# A nanobody against Jg15713

The target is the Jg15713 protein from Ditrysia, possibly a single domain of it.

Target sequence: MESDAVETKQVADLAAISVQSRLLPFWRQVPRAWFVQFEAVVDPLKTSDDQKFRYVLQKLEPSDLQHVTDLLYDTPATDKYATIKRRPIKGGV

Starting nanobody, numbered sequentially along the chain: QVQLVESGGGVVQAGGSLRLSCAASGSISSFYIMAWYRQAPGNVRRLVAAILSRDGSTNYEDSVRGRFTISRDNAENTVSLQMNSLKPEDTAIYYCNVLELDDDDDPGPTSWGQGTQVTVSS

Predicted structure:
């Protein structure tokens, strides 16, 4: 019983490492190309809305995070990924 | 159709440097991303570095940032990867890739090179 729980966690950890290793940091110059590549990695794995949201946050640089700080403090209950994907993370200068 | 030919692979000692080149020929869109991927034995192919044709902006995997430099020569349709401070962990087959973009920066066709071996000995 305990070994089954440990094995399940090990499988989940390896899947997360595989996803992270296949993604660049967010690329603000070509956000559509980045999200298409992201979806090509995560959608075949049936990645949950919450997991996709967390993966996107992990790939944002600090300067890009400023555009989504409200989502960190008041995270929507559903459609987290669609919400962050719609944000204009391309920097305004 | 885009044809890609890599060169510059080889064997080098840890701490050394190598420069990979990728020449593109054939018909290519006005906008594209050229990239280097690598695949170590028993692992998936991973993106290492990429450069955008539109403005020359670059992106790097965290483990190579500061050590590897991707650059492009527009006149020759050639992309290079300068690899400095090489480590045994950098040992892999390195592949050149082109992802063509349309005017809206939507991804189109991709093309791959044949790969070139880089071996870093301790």
């Amino acid at each position: 019983m305990e070994s089954d729980a440990v094995e399940t966690k090990q499988v989940a950890d390896l899947a997360a490492i595989s996803v992270q290793s296949r993604l660049l940091p967010f690329w603000r110059q070509v956000p559509r190309a980045w999200f298409v590549q992201f979806e090509a990695v995560v959608d075949p794995l049936k990645t949950s809305d919450d997991q996709k949201f967390r993966y996107v946050l992990q790939k944002l640089e600090p300067s890009d995070l400023q555009h989504v700080t409200d989502l960190l403090y008041d995270t929507p209950a559903t459609d987290k990924y669609a919400t962050i994907k719609r944000r204009p993370i391309k920097g305004g200068v | 159709q885009v044809q890609l030919v890599e060169s510059g692979g080889g064997v080098v000692q840890a701490g050394g440097s190598l420069r990979l080149s990728c020449a593109a020929s054939g018909s290519i869109s006005s906008f594209y991303i050229m990239a280097w991927y690598r695949q170590a034995p028993g692992n998936v192919r991973r993106l290492v570095a990429a450069i955008l044709s539109r403005d020359g902006s670059t992106n790097y995997e965290d483990s190579v940032r500061g050590r590897f430099t991707i650059s492009r020569d527009n006149a020759e349709n050639t992309v290079s990867l300068q690899m400095n401070s090489l480590k045994p962990e950098d040992t892999a087959i390195y592949y050149c890739n082109v992802l063509e973009l349309d005017d809206d920066d939507d991804p189109g066709p991709t093309s791959w090179g044949q790969g070139t071996q880089v071996t870093v000995s301790s």

All structures and outcomes here are model predictions, and none has been tested by experiment.

## The binder's CDR2

Candidate 1 carried D55->N, and its predicted affinity held steady. The mutation removed a negative charge from CDR2 with little change in shape. Neither it nor the starting design had a reliable pose on the target, and the starting design remained the current lead.

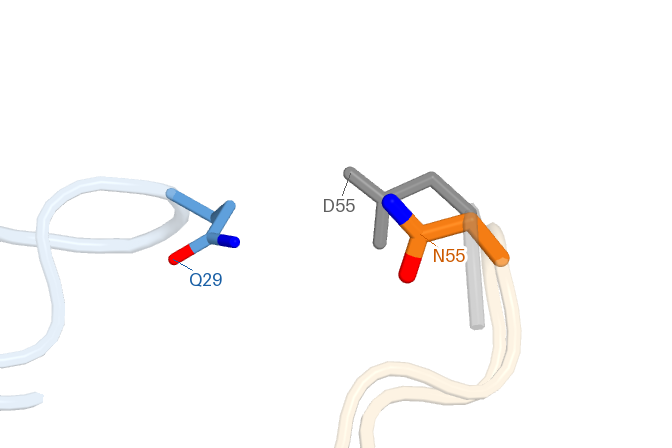
D55->N near target Q29, with the old side chain gray, the new one orange and target residues blue. Only one of the repeated predictions is pictured each time, with dashes for its possible hydrogen bonds; the text goes by what most predictions agree on, which may be fewer bonds.

Candidate 2, L52->M, was a step backward in predicted binding. Methionine is more flexible than leucine but about as large. The placement stayed uncertain, so no contact could explain the loss.

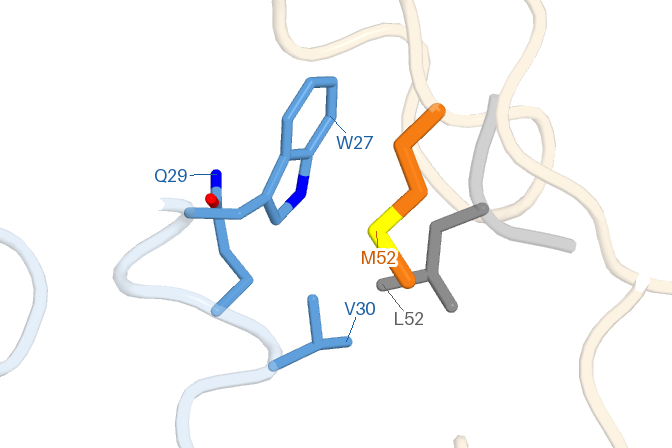
L52->M with target W27, Q29 and V30.

In candidate 3, N59->W rendered the binder less potent in the model. A small polar amide became a large aromatic ring, again without a dependable pose.

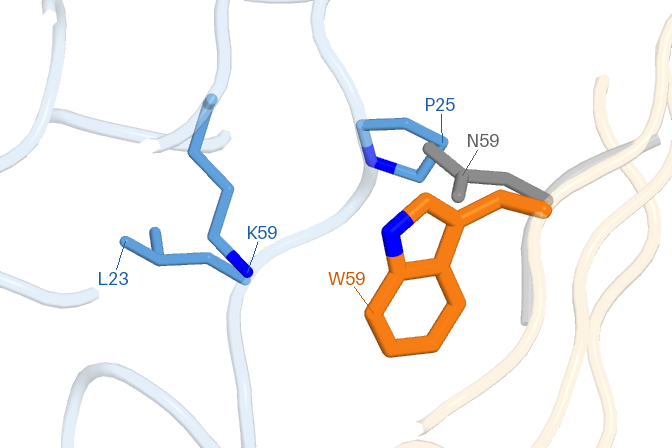
N59->W in superimposed models, with target L23, P25 and K59.

Candidate 4 combined A50->P and R54->E in CDR2 with L99->F in CDR3, and the predicted outcome was a loss of affinity. The backbone restraint, charge reversal and added ring arrived together in an unsettled complex, so none could be singled out.

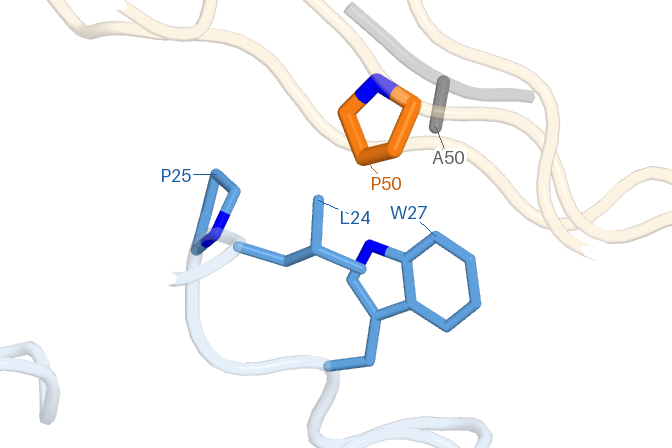
A50->P with target L24, P25 and W27.

In candidate 5, S57->V, predicted recognition of the target was poorer than in the current lead. Trading a CDR2 hydroxyl for a branched hydrophobic group left the pose unresolved and the cause unclear.

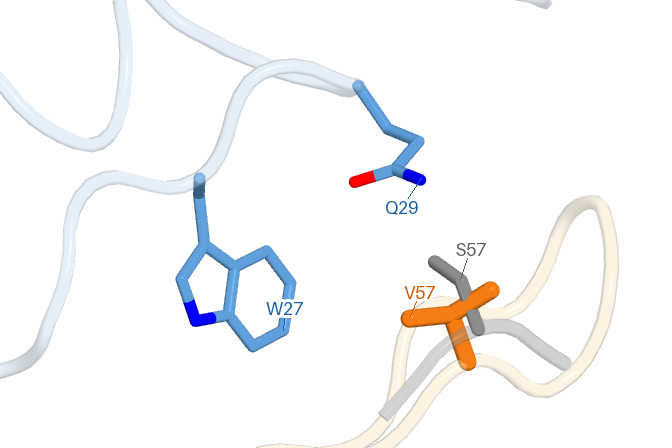
S57->V with target W27 and Q29.

With A50->P, L52->A and the CDR3 mutation T110->S, candidate 6 was expected to bind better, and it became the current lead. A defined pose appeared. P50 rested against L24 and W27 in a target loop, A52 also met W27, and S110 made no lasting contact. The compact side chains plausibly left room for the tryptophan ring, although this candidate alone could not apportion credit.

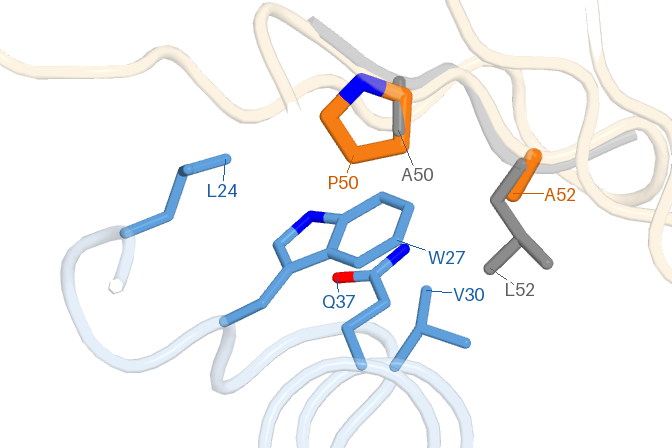
L52->A and A50->P in superimposed models, with target L24, W27, V30 and Q37.

Candidate 7 carried P50->F, I51->F and P107->M, and its predicted affinity fell sharply. In the current lead, P50 lay against target L24 and W27, I51 grazed W27, and P107 in CDR3 met V36 on the target's helix. The candidate had no reliable pose. Added bulk or the removal of two rigid prolines could have been responsible.

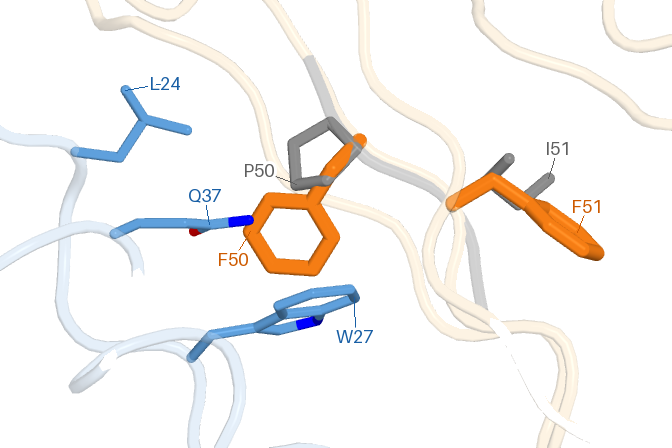
P50->F and I51->F in superimposed models, with target L24, W27 and Q37.

Candidate 8, the reversion A52->L, was a large step backward in predicted binding. Alanine had fitted against target W27, and restoring leucine lost the pose even with P50 and S110 present. This isolated A52 as an important part of candidate 6. Since methionine had also fared poorly, the space beside W27 probably suited only a small side chain.

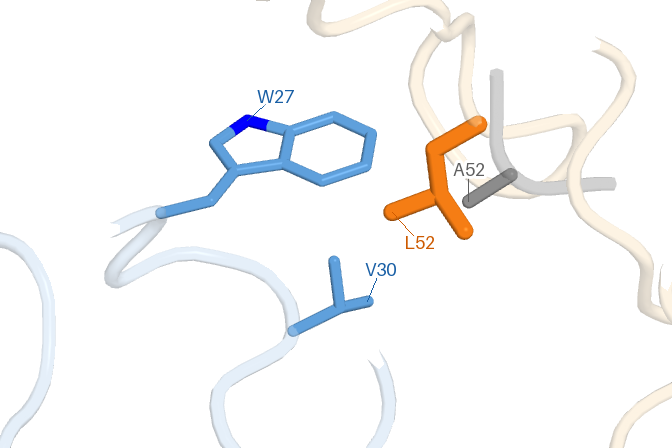
A52->L with target W27 and V30.

In candidate 9, N59->Y rendered the binder far less potent in the model. N59 had nestled against target L24 and W27 while hydrogen bonding to the backbone of P25. With tyrosine, no stable placement emerged. The ring probably could not reproduce the short amide's combination of close fit and polar contact.

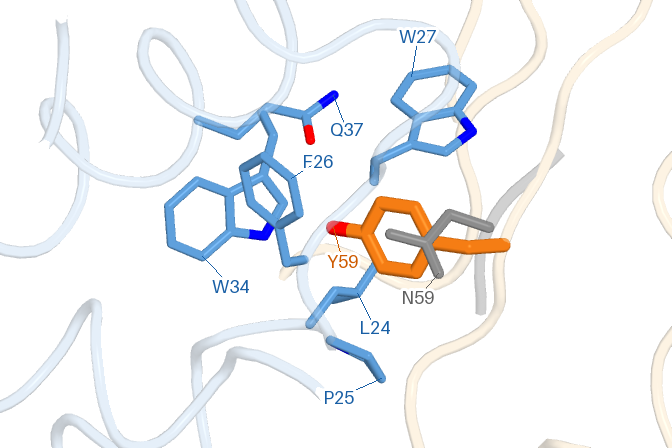
N59->Y in superimposed models, with target L24, P25, F26, W27, W34 and Q37.

## CDR1 and CDR3

Candidate 10 introduced F31->D in CDR1. The predicted outcome was a gain of affinity, making it the current lead. Neither residue at position 31 touched the target consistently, and a salt bridge between binder D106 and target R32 disappeared, so the contacts did not explain the gain. Replacing a hydrophobic ring with a charge may have suited an exposed position.

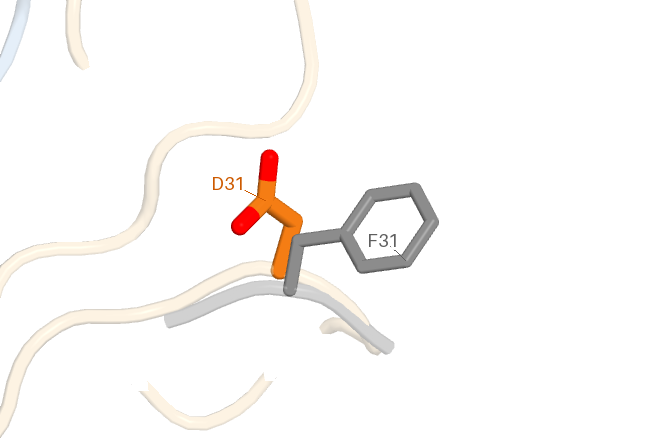
F31->D, with no target residue close enough to draw.

In candidate 11, L101->F in CDR3, predicted recognition improved, and this became the current lead. L101 had offered a backbone hydrogen bond to target R32, whereas F101 lay across R32, A33 and V36. Its flat ring probably covered this largely nonpolar stretch of helix more fully. Binder D105 also came to rest against R32, while binder R54 moved near that same arginine, a potentially repulsive pairing.

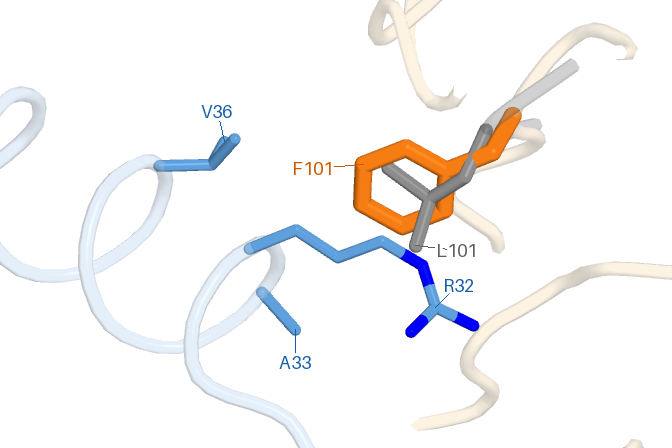
L101->F with target R32, A33 and V36.

## The target's loop and its surroundings

Candidate 12 tried N59->W on the current lead and was expected to bind far more poorly. The asparagine's contacts with target L24, W27 and the P25 backbone gave way to an uncertain pose. As with tyrosine, a large ring appeared ill suited to this snug site.

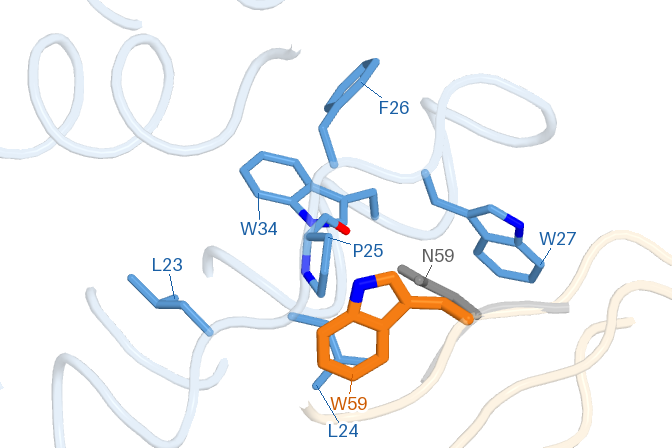
N59->W in superimposed models, with target L23, L24, P25, F26, W27 and W34.

Candidate 13 carried I33->W, N59->W and F101->Y, and its predicted affinity dropped steeply. I33 in CDR1 had spanned target W27 and A33, N59 had held the loop, and F101 had covered the helix. No convincing pose survived. Because N59->W was very damaging alone, the result said little about the other two mutations.

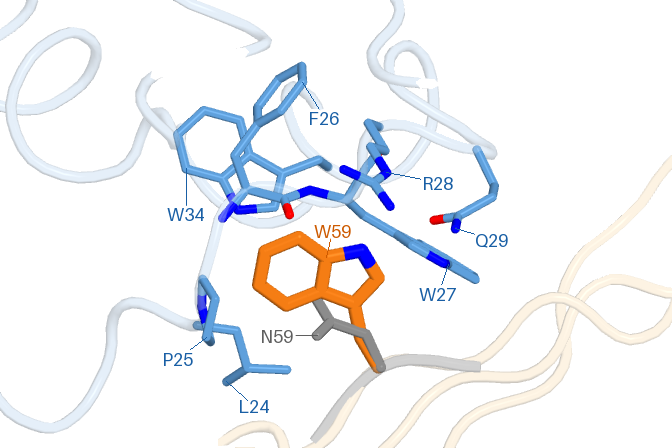
N59->W in superimposed models, with target L24, P25, F26, W27, R28, Q29 and W34.

Candidate 14, G56->D, was neither a gain nor a loss in predicted binding and was not carried forward. Neither glycine nor aspartate engaged the target steadily, which probably explains why this CDR2 position tolerated a charge.

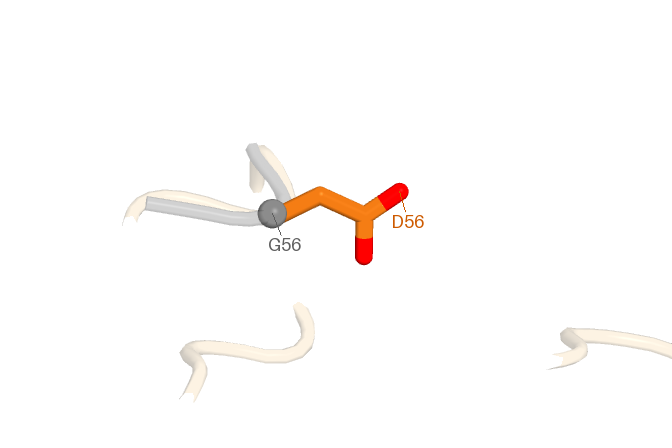
G56->D, with no target residue close enough to draw.

## CDR3 along the target's helix

In candidate 15, F101->I rendered the binder much less potent in the model. The ring's contacts with target R32, A33 and V36 were lost along with the pose. Leucine had supported a pose here, so hydrophobicity alone seemed insufficient. Isoleucine branches next to the backbone, which may have disturbed CDR3 while also covering less of the helix than phenylalanine.

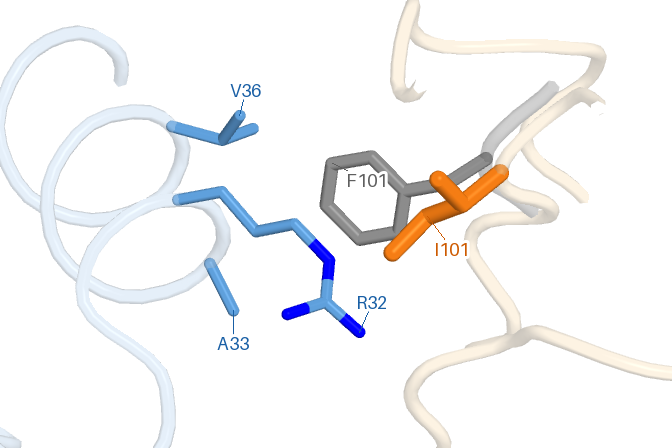
F101->I in superimposed models, with target R32, A33 and V36.

For candidate 16, D105->S, the predicted outcome was essentially no change in affinity. Aspartate had leaned on target R32, while serine only brushed it. That contact apparently contributed little, and the current lead kept D105.

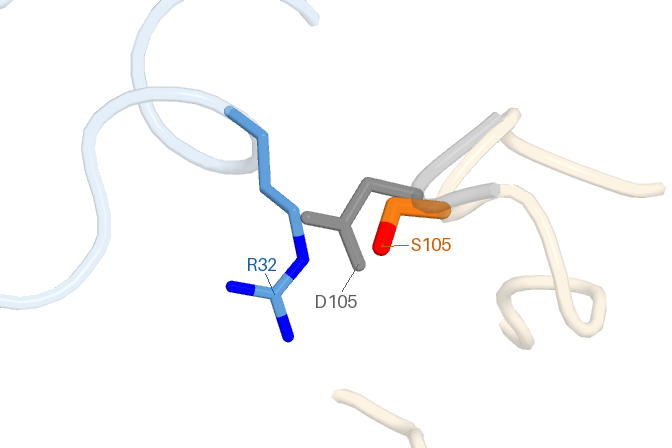
D105->S with target R32.

In candidate 17, L99->I, predicted recognition was about equal to that of the current lead. Isoleucine made only glancing contact with target V36, where leucine had sat more closely, and binder D105 gained a salt bridge to target R32. The changes may have offset each other, or both may have been minor. L99 was retained.

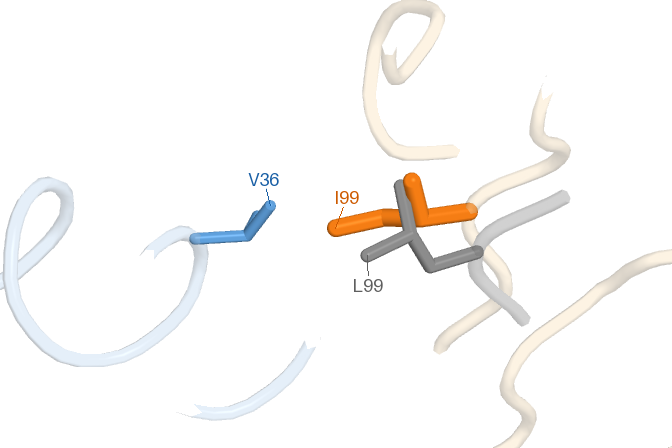
L99->I with target V36.

## CDR2 against the target's loop

With P50->F, T58->L and N59->K, candidate 18 was expected to bind far more poorly. P50 and N59 had both pressed against target L24 and W27, N59 had hydrogen bonded to the P25 backbone, and T58 had made a backbone hydrogen bond to W27. The candidate lacked a reliable pose. Three larger side chains probably crowded the loop, but their individual effects could not be separated.

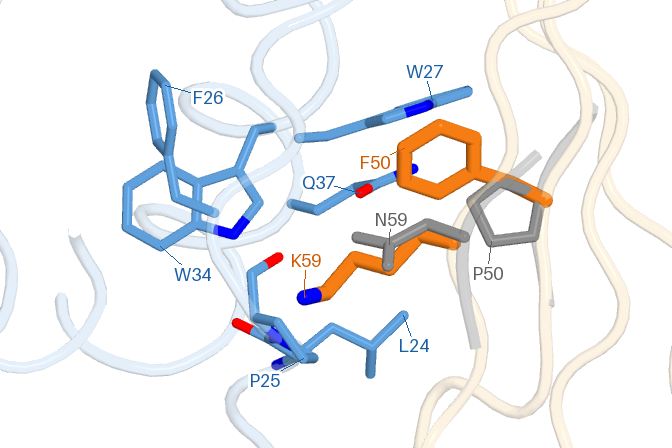
N59->K and P50->F in superimposed models, with target L24, P25, F26, W27, W34 and Q37.

## The resulting interface

The best design overall was candidate 11, carrying F31->D, A50->P, L52->A, L101->F and T110->S. It was predicted to bind far better than the starting nanobody, with moderate confidence in the interface.

Final sequence: QVQLVESGGGVVQAGGSLRLSCAASGSISSDYIMAWYRQAPGNVRRLVAPIASRDGSTNYEDSVRGRFTISRDNAENTVSLQMNSLKPEDTAIYYCNVLEFDDDDDPGPSSWGQGTQVTVSS

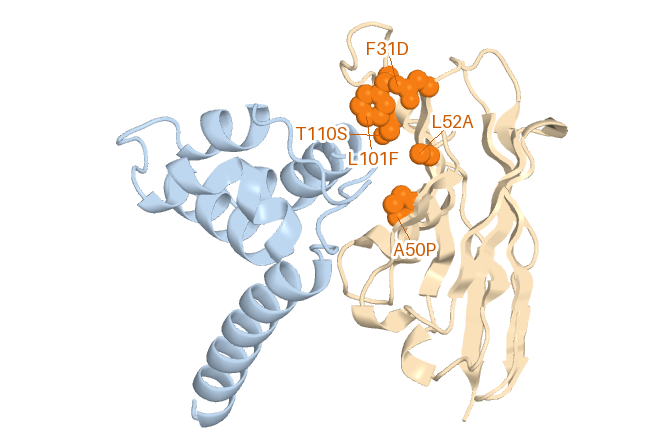
The final complex, with the target pale blue, the binder pale orange and the side chains that differ from the start as orange spheres.

In this model, binder D31 formed a salt bridge with target R32, a contact not seen when the mutation first appeared. Binder S57 lay against target W27 and Q29. The framework also contributed, though it was never varied: V44 met target R22, R46 hydrogen bonded to S21, L47 touched L24 and Q37, and E61 touched L24.

## What the predictions favor

At the target's loop around L24, P25 and W27, the predictions favor compact binder side chains: alanine at 52, and asparagine at 59 for its hydrogen bond to the P25 backbone. Proline at 50 fitted the same surface, although its contribution was never isolated. Along the target's helix at R32, A33 and V36, they favor a flat hydrophobic ring, phenylalanine, at binder position 101. Nearby, aspartate was preferred to phenylalanine at 31, while positions 56, 99 and 105 tolerated the single substitutions tried.

The predictions argue against leucine or methionine at 52, aromatic rings at 59 and isoleucine at 101. Phenylalanine at 50 also deserves caution, though it appeared only alongside other mutations. Overall, they favor small residues against the target's loop, with added aromatic bulk reserved for position 101 on its helix.